The target is a DUF4325 domain-containing protein from Bacteroidales, and the sequence used here may represent a single domain of it.

Target sequence: MKQVVLNNILTAKSYPEAGTEFGMILQNAIEDKDTVQIDMLGVEAIPTMFMTTSLGYIMSKYGVDSLKKTMIFKNITKVQIERIGKYINDYAEVYNIK

The site is largely helical. Target residues Pro16, Met24, Met49, Tyr57, Tyr87, Tyr91 and Val94 provide nonpolar surface, while Glu17, Glu21, Asp90 and Glu93 provide negative charge. The binder is a 92-residue minibinder.

Starting design: SLKRAVKQAAKTLDKLEKDVNAELKELAKVGNPDDDTLEFIAFLKGLLVLVDKHQNLIKKGKAKPEHVTKVEMLATGFPIQKPLHDNKMAKQ

Predicted starting complex, target first:
Amino acid sequence: MKQVVLNNILTAKSYPEAGTEFGMILQNAIEDKDTVQIDMLGVEAIPTMFMTTSLGYIMSKYGVDSLKKTMIFKNITKVQIERIGKYINDYAEVYNIK
Amino acid sequence: SLKRAVKQAAKTLDKLEKDVNAELKELAKVGNPDDDTLEFIAFLKGLLVLVDKHQNLIKKGKAKPEHVTKVEMLATGFPIQKPLHDNKMAKQ
């Protein structure tokens, strides 16, 4: 299991650049058949710019199920779960029709 | 090879820049944009900053394999986000 403190990525770079960095971490974990524990401590906002260049990219390349299996959250709030879940569902509704 | 991949990345960045600028032109016509529209504009402007950064790396001969991967990630940003935005606007 790989580990990430998400706020360290979010505060170091612009949101689209932070997204490409987190997307790379997720991609490497998927390719290694591993998971990522994502510590949400200190995270206030999860902008669309961040989610599209990370989660959106991963779903487009590996599928929604691969993204969901790879991410294990720690210290996540209900509001954050709902925001991430809504983004994933909106993507699935538009791109990944079951 | 890396040289071929970098040349393709440069073409990808040029197309992305053109498509994003065309969308920003259309968005500039929106009077009194709502928060969702402002967020989408900010996203597109953020993409252009990164396009410029990677175009400069390529022009300087400093592009590495990791930059080619990041260009791939950036290139999916607009095709992913525009339909999501348009669908959200259609539901309002």
């Amino acid at each position: 299991m790989k580990q990430v403190v998400l706020n360290n990525i979010l505060t170091a770079k612009s949101y689209p650049e932070a997204g490409t960095e987190f997307g790379m971490i997720l991609q490497n974990a998927i390719e290694d058949k591993d998971t990522v524990q994502i510590d949400m401590l200190g995270v206030e906002a999860i902008p669309t710019m961040f989610m599209t260049t990370s989660l959106g990219y991963i779903m487009s390349k590996y599928g929604v199920d691969s993204l969901k299996k790879t991410m294990i959250f720690k210290n996540i709030t209900k509001v954050q779960i709902e925001r991430i879940g809504k983004y994933i569902n909106d993507y699935a509704e538009v791109y990944n029709i079951k | 090879s890396l040289k071929r991949a970098v040349k393709q990345a440069a073409k990808t960045l040029d197309k992305l820049e053109k498509d994003v600028n065309a969308e920003l032109k259309e968005l500039a016509k929106v009077g009194n944009p709502d928060d969702d529209t402002l967020e989408f504009i900010a996203f597109l402007k953020g993409l252009l900053v990164l396009v410029d950064k990677h175009q400069n790396l390529i022009k300087k001969g400093k592009a590495k394999p990791e930059h080619v991967t990041k260009v791939e990630m950036l290139a999916t940003g607009f095709p992913i986000q525009k339909p999501l935005h348009d669908n959200k606007m259609a539901k309002q």

At the outset, binder helix 2 places Phe43 against target Met49 and Thr52, and Leu50 against target Pro16 and Glu17. Binder helix 3 contributes Met73, Ile80 and Leu84, among others. All structures and effects on binding described here come from a predictive model, with none measured in the laboratory. Each mutant is a set of binder edits made on, and compared with, the incumbent, the best design so far.

## Mutant 1: positions 42 and 73

Together, p.Ala42Met and p.Met73Glu are predicted to impair binding severely. Binder Met73 originally rests against target Thr20, Gly23, Met24 and Tyr57, whereas Ala42 only grazes target Met49. The mutant cannot be placed reliably, so its contacts are unknown. A carboxylate may be poorly accommodated on the largely nonpolar patch, but neither edit is isolated. The starting design stays.

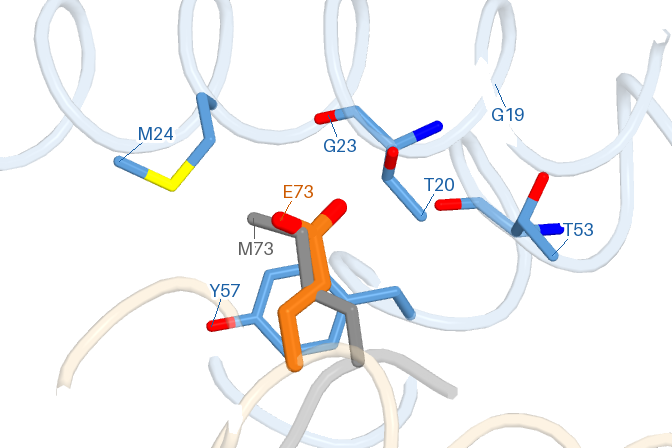
The p.Met73Glu edit near target Thr20, Gly23, Met24 and Tyr57, with the old side chain gray, the new one orange and target residues blue. Dashes in these pictures mark polar contacts in a single prediction; some don't hold up in repeat predictions, and the text doesn't count them.

## Mutant 2: positions 42 and 50

With p.Ala42Phe and p.Leu50His, the design is less likely to bind, by the model. Phe42 makes hardly more of target Met49 than alanine does. His50 keeps contact with target Glu17 but exchanges packing against Pro16 for a hydrogen bond to Ser14, and binder Glu72 loses target Tyr57 and Lys61. Position 50 may prefer a nonpolar side chain. Neither edit is kept.

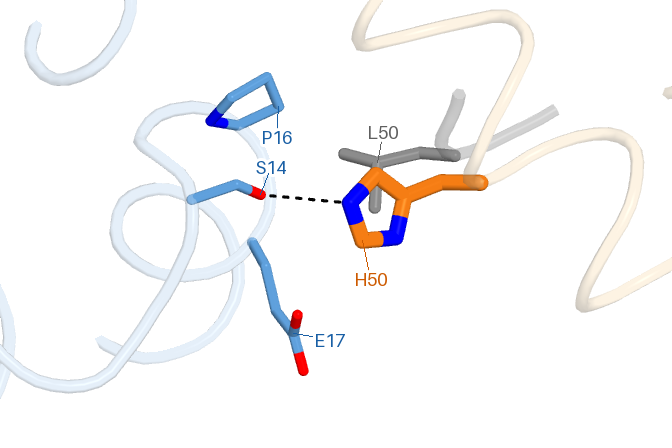
The p.Leu50His edit with target Ser14, Pro16 and Glu17.

## Mutant 3: positions 84 and 91

Combining p.Leu84Gly with p.Lys91Glu is expected to hurt greatly, and both are discarded. Glycine removes the side chain that covers target Tyr87, Asp90 and Val94, and the charge reversal ends a salt bridge with target Glu93. Neither new residue holds a stable contact, and the binder shifts, plausibly because this end of helix 3 loses its anchoring.

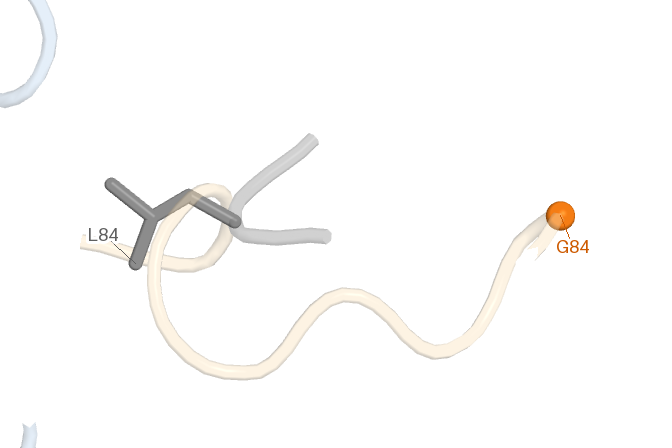
The p.Leu84Gly edit, with the old binder superimposed on the new pose.

## Mutant 4: positions 43 and 84

The pair p.Phe43Leu and p.Leu84Phe is predicted to impair binding sharply. Leu43 retains target Met49 but no longer reaches Thr52. Phe84 meets target Tyr87, Asp90 and Val94, as leucine does, so its bulk adds no partner. Lost aromatic surface at 43 is a plausible cause, although crowding at 84 cannot be excluded. The incumbent stands.

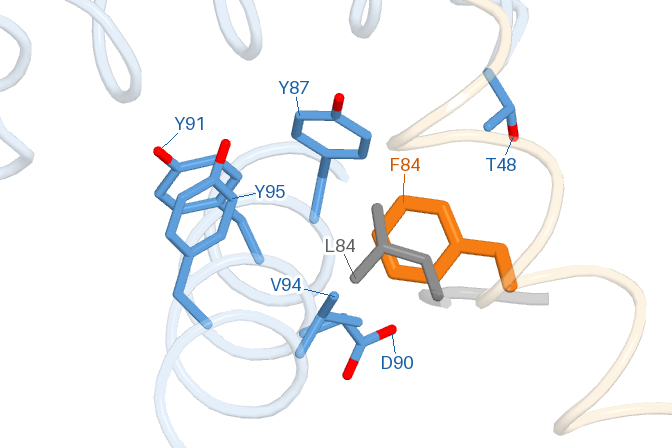
The p.Leu84Phe edit among target Tyr87, Asp90, Tyr91 and Val94.

## Mutant 5: positions 81 and 87

The pair p.Gln81Tyr and p.Asn87His is predicted to improve binding greatly. Where Gln81 offers a hydrogen bond to target Thr52, Tyr81 lies across Thr48, Met49 and Thr52. His87 preserves the contact with target Val94 and adds packing and a hydrogen bond with Glu93. Elsewhere, binder Lys70 gains a salt bridge to target Glu21. The rings probably cover the surface more fully than the amides they replace, though their contributions cannot be separated. This mutant becomes the incumbent.

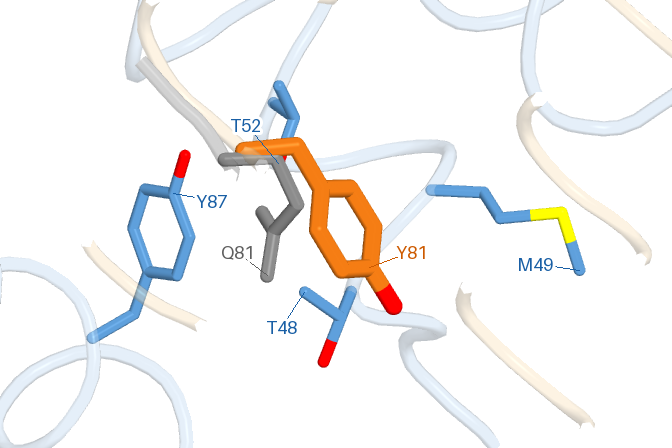
The p.Gln81Tyr edit with target Thr48, Met49, Thr52 and Tyr87.

## Mutant 6: positions 66 and 69

A design carrying p.Glu66Pro and p.Thr69Val is far less likely to bind, by the model. Binder Thr69 leans on target Met24 in the incumbent, and Glu66 brushes it. Neither replacement keeps a lasting contact, and the binder sits differently. Proline lacks the backbone hydrogen bond donor that a helix uses, so it may distort helix 3. Both edits are dropped.

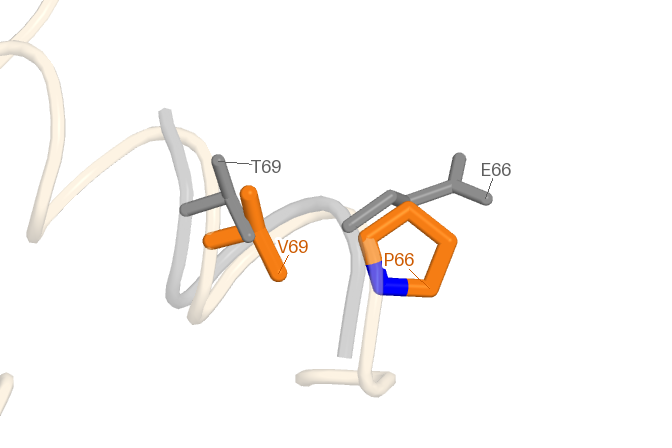
The p.Thr69Val and p.Glu66Pro edits, with the old binder overlaid on the new pose.

## Mutant 7: positions 70 and 72

Introducing p.Lys70Val and p.Glu72Ile leaves predicted binding about the same. Val70 settles against target Thr20, giving up the Glu21 salt bridge and Met24 contact. Ile72 only skims target Tyr57, losing the hydrogen bond to it and the salt bridge to Lys61. These charge pairs seem dispensable, perhaps because water competes for them. The incumbent is retained.

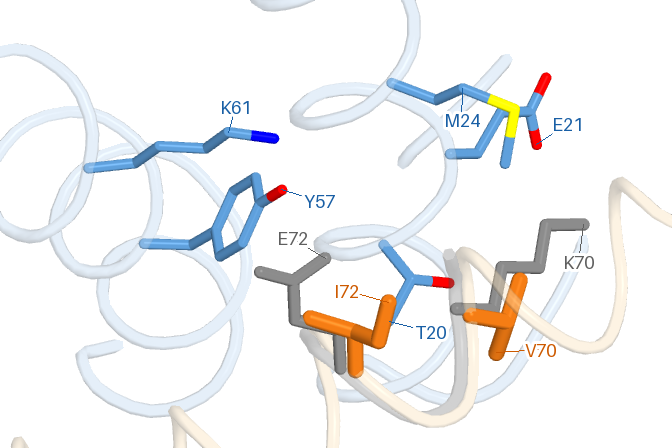
The p.Lys70Val and p.Glu72Ile edits with target Thr20, Glu21, Met24, Tyr57 and Lys61.

## Mutant 8: positions 46 and 50

The edits p.Gly46Met and p.Leu50Arg are expected to hurt and are not kept. Met46 gains packing against target Pro16 and Met49, while Arg50 leaves Pro16, stays against Glu17 and hydrogen-bonds to Thr20. However, binder Lys53 and Lys70 lose their salt bridges to target Glu17 and Glu21, respectively. The added bulk and charge may disturb neighbouring interactions more than the new contacts repay.

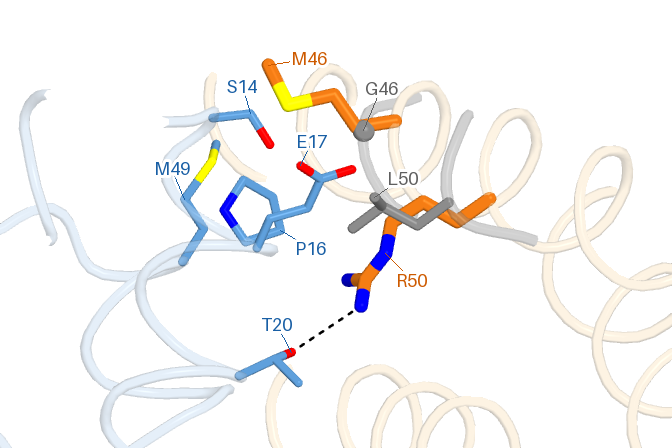
The p.Leu50Arg and p.Gly46Met edits with target Pro16, Glu17, Thr20 and Met49.

## Mutant 9: positions 14 and 83

The edits p.Asp14Asn and p.Pro83Ala are expected to help, and both enter the incumbent. Position 14, in binder helix 1, has no persistent target contact in either form, and position 83 remains at the fringe of target Val94 and Tyr95. Binder Lys70 gains target Thr20, while binder Glu72 and Pro79 lose polar contacts. The contacts do not explain the gain. Replacing proline may make helix 3 more regular, but that edit is not tested alone.

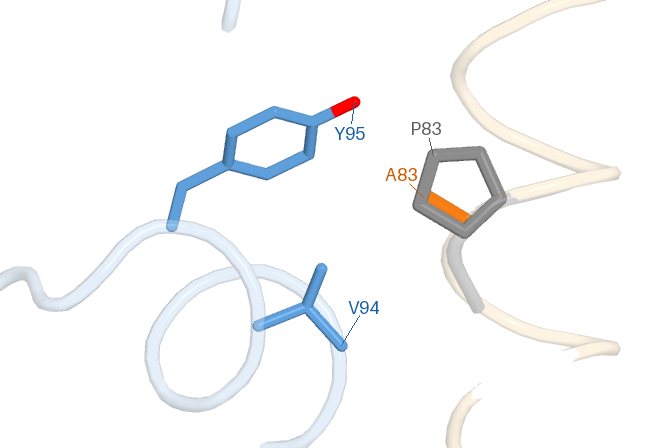
The p.Pro83Ala edit beside target Val94 and Tyr95.

## Mutant 10: positions 39 and 87

With p.Glu39Ala and p.His87Phe, little change in binding is predicted. Ala39 cannot make the glutamate's hydrogen bond to the backbone of target Thr48. Phe87 loses the hydrogen bond to target Glu93 but still covers Glu93 and Val94, suggesting that ring packing matters more here than polarity. The incumbent is unchanged.

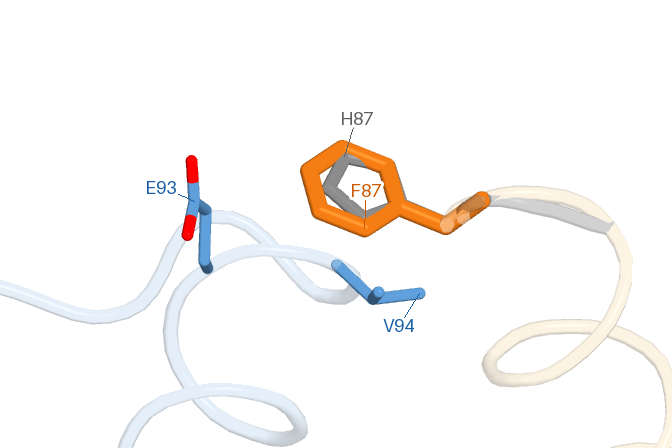
The p.His87Phe edit beside target Glu93 and Val94.

## Mutant 11: positions 42 and 69

After p.Ala42Gly and p.Thr69Gly, the design is about as likely to bind, by the model, and is not adopted. Position 42 stays marginal to target Met49, and Gly69 retains only a faint contact with target Met24. The threonine's packing thus appears unnecessary, which points toward the proline, or a specific cost of valine, in mutant 6.

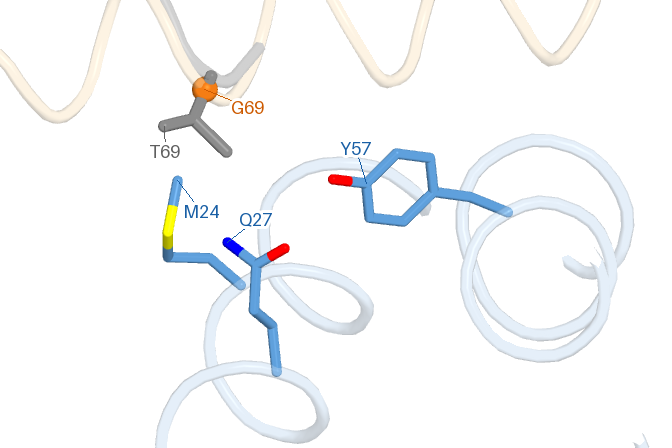
The p.Thr69Gly edit with target Met24, Gln27 and Tyr57.

## Mutant 12: positions 43 and 70

Pairing p.Phe43Leu with p.Lys70Asn is predicted to impair binding heavily. The incumbent's Phe43 spans target Pro16, Met49 and Thr53, but leucine reaches only Met49. Asn70 loses the salt bridge to target Glu21 and most contact with Thr20 and Met24. Because mutant 7 tolerates losing that bridge, the missing ring is the likelier cause. Neither edit is carried forward.

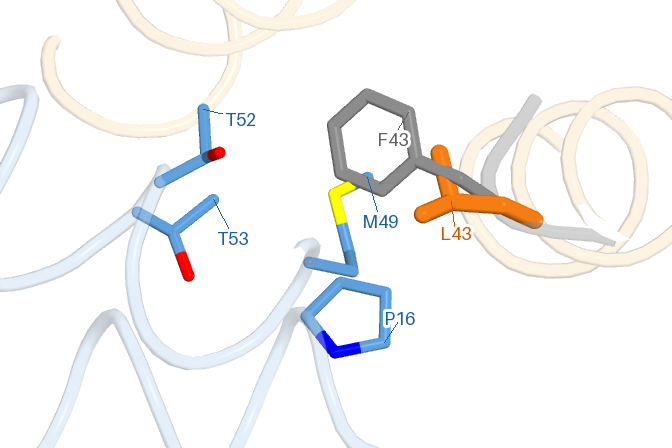
The p.Phe43Leu edit with target Pro16, Met49, Thr52 and Thr53.

## Mutant 13: positions 39 and 50

Together, p.Glu39Leu and p.Leu50Met are expected neither to help nor to hurt. Leu39 forfeits the hydrogen bond to target Thr48, and Met50 keeps target Glu17 while releasing Pro16. Histidine and arginine also release Pro16, so their poorer results may reflect polarity or their partner edits more than that lost contact. The incumbent remains.

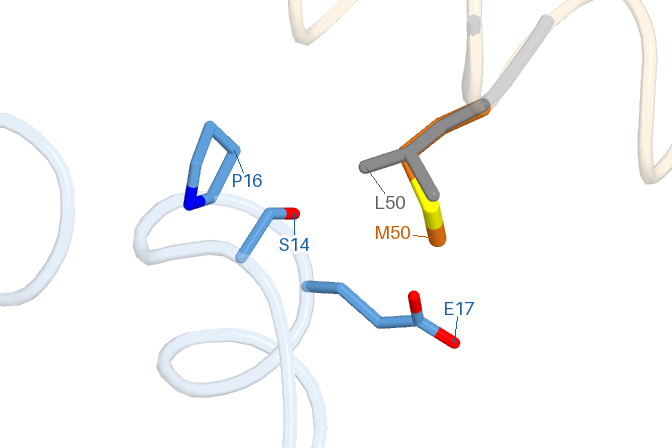
The p.Leu50Met edit with target Ser14, Pro16 and Glu17.

## Mutant 14: positions 39 and 80

Applying p.Glu39Ala and p.Ile80Phe makes binding less likely, by the model. Ile80 fits against target Thr52, Gly56 and Tyr91. Phe80 keeps Tyr91 but otherwise moves to target Tyr87, Asp90, Val94 and Tyr95, and binder Leu84 and His87 lose their hold on Val94. Ala39 again lacks the bond to target Thr48, a loss tolerated in mutant 10, so the ring probably does the damage by displacing its neighbours. The mutant is set aside.

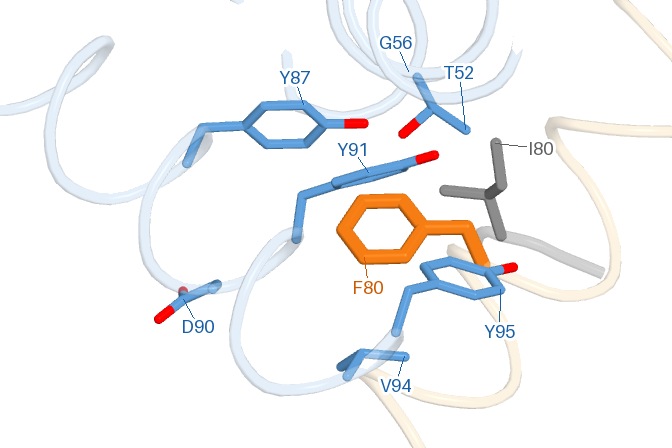
The p.Ile80Phe edit among target Thr52, Gly56, Tyr87, Tyr91, Val94 and Tyr95.

## Mutant 15: positions 43 and 91

The combination of p.Phe43Ile and p.Lys91Glu is expected to hurt badly and is rejected. Like leucine, Ile43 holds target Met49 but misses Pro16 and Thr53. Glu91 puts a negative charge beside target Glu93 in place of a salt bridge, and binder His87 loses its hydrogen bond to that residue. Reduced packing and repulsion may both contribute.

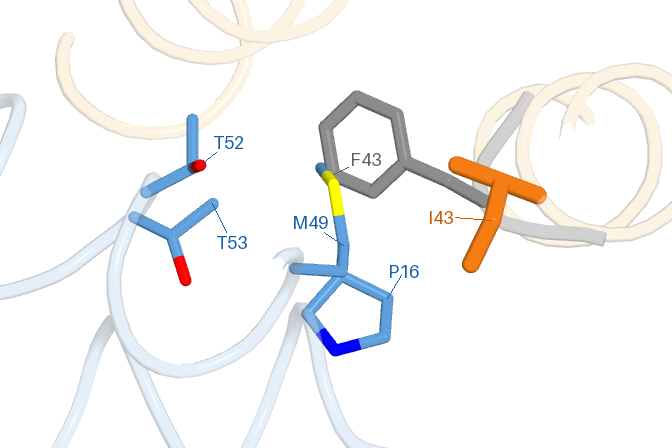
The p.Phe43Ile edit with target Pro16, Met49, Thr52 and Thr53.

## Mutant 16: positions 70 and 77

Jointly, p.Lys70Asn and p.Gly77Arg are predicted to impair binding severely. Asn70 disengages from the target. Gly77 scarcely meets target Thr52, whereas Arg77 hydrogen-bonds to Thr20 and presses on Thr53. Meanwhile binder Phe43 loses target Pro16 and Thr53, and binder Leu50 also loses Pro16. Arginine appears to intrude where helix 2 needs to pack. The incumbent holds.

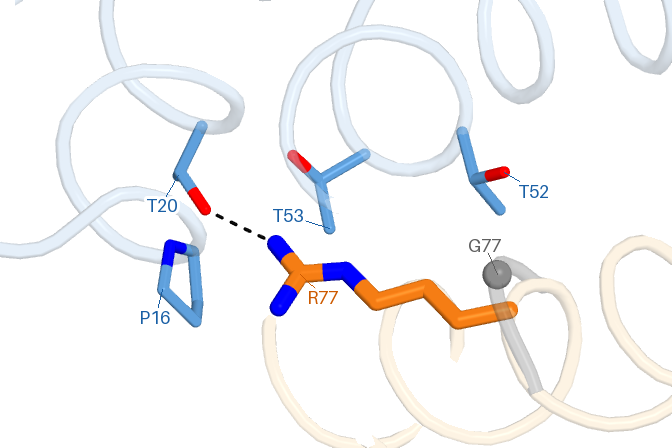
The p.Gly77Arg edit with target Pro16, Thr20, Thr52 and Thr53.

## Mutant 17: positions 73 and 91

For p.Met73Leu with p.Lys91Gln, the model predicts essentially unchanged binding, and neither is adopted. Leu73 loses target Met24 but retains Thr20, Gly23 and Tyr57, consistent with a patch that accepts nonpolar side chains more readily than glutamate. Gln91 is only just in reach of target Glu93, suggesting that this salt bridge can be spared when no repulsion replaces it.

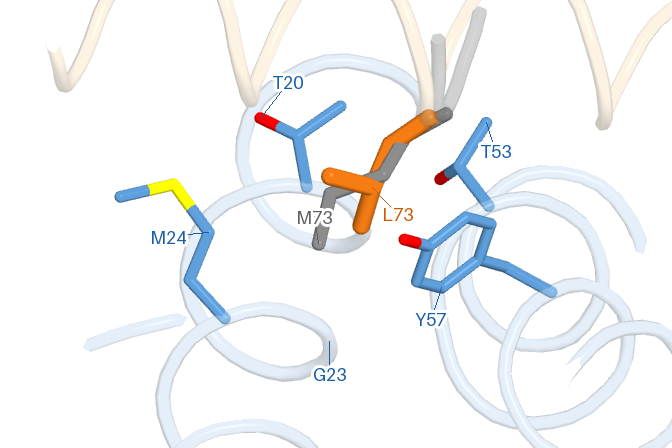
The p.Met73Leu edit with target Thr20, Gly23, Met24 and Tyr57.

## Mutant 18: positions 70 and 79

The edits p.Lys70Ser and p.Pro79Lys are expected to make little difference. Ser70 gives up the salt bridge to target Glu21 and only grazes Thr20 and Met24, much as asparagine does in mutant 12, which further implicates the loss of Phe43 there. Position 79 stays at the edge of target Tyr95, and removing this proline brings no evident gain. The incumbent stays.

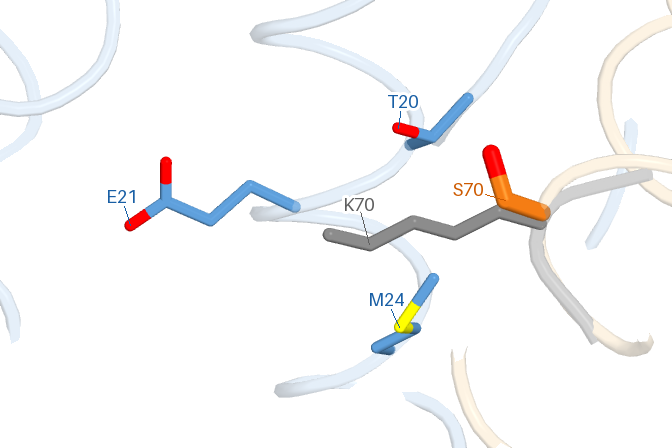
The p.Lys70Ser edit with target Thr20, Glu21 and Met24.

## Mutant 19: positions 39 and 77

With p.Glu39Leu and p.Gly77Leu, the design is much less likely to bind, by the model. In the incumbent, Glu39 bonds to the backbone of target Thr48 and Gly77 lies close to Thr52; the mutant yields no dependable arrangement to compare. Since Leu39 is tolerated in mutant 13, bulk at 77 probably obstructs close approach. Both edits are discarded.

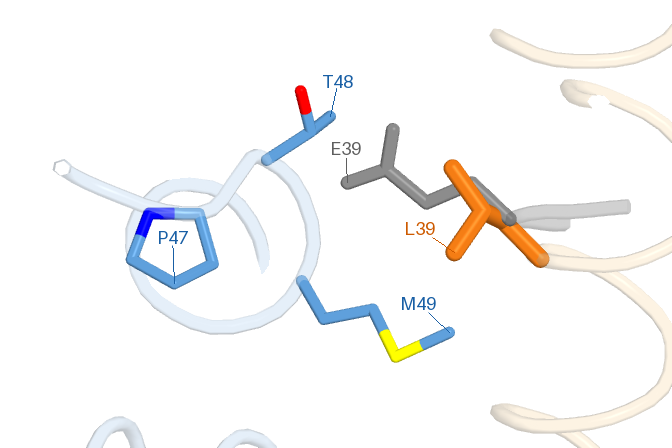
The p.Glu39Leu edit with target Pro47, Thr48 and Met49.

## Final design and target preferences

The best design overall is mutant 9, which carries p.Asp14Asn, p.Gln81Tyr, p.Pro83Ala and p.Asn87His. It is predicted to be far more likely to bind than the starting design, and its interface is modelled with confidence.

Final sequence: SLKRAVKQAAKTLNKLEKDVNAELKELAKVGNPDDDTLEFIAFLKGLLVLVDKHQNLIKKGKAKPEHVTKVEMLATGFPIYKALHDHKMAKQ

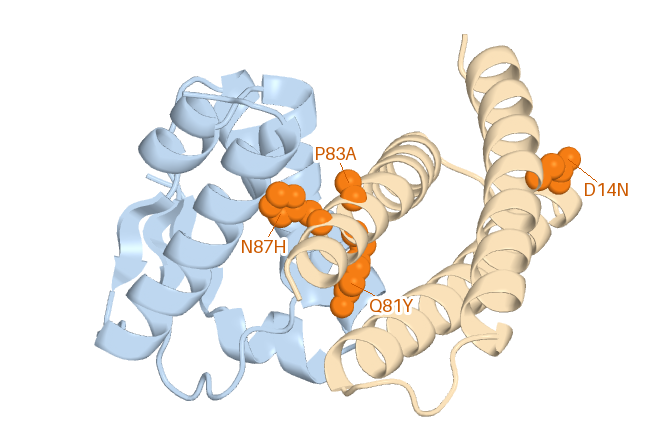
The final complex, with the target pale blue, the binder pale orange and side chains that differ from the start as orange spheres.

The predictions favor an interface carried by nonpolar packing from binder helices 2 and 3. On helix 2, they favor aromatic Phe43 across target Pro16, Met49 and Thr53, with leucine or methionine at 50. On helix 3, they favor methionine or leucine at 73 against target Thr20, Gly23 and Tyr57, isoleucine at 80 against target Thr52, Gly56 and Tyr91, and leucine at 84 against target Tyr87, Asp90 and Val94. Tyrosine at 81 together with a ring at 87, histidine or phenylalanine, extends this surface, and glycine at 77 appears to leave it room to close. Alanine at 83 is favored jointly with asparagine at 14.

The polar contacts of binder positions 39, 70, 72 and 91 appear replaceable, although 91 is best kept positive or neutral beside target Glu93. With the caution that every edit is tested in a pair, the predictions disfavor smaller aliphatic residues at 43, histidine or arginine at 50, proline at 66, glutamate at 73 or 91, bulk at 77, phenylalanine at 80, and glycine or phenylalanine at 84. They also weigh against new contacts gained by displacing the existing core packing.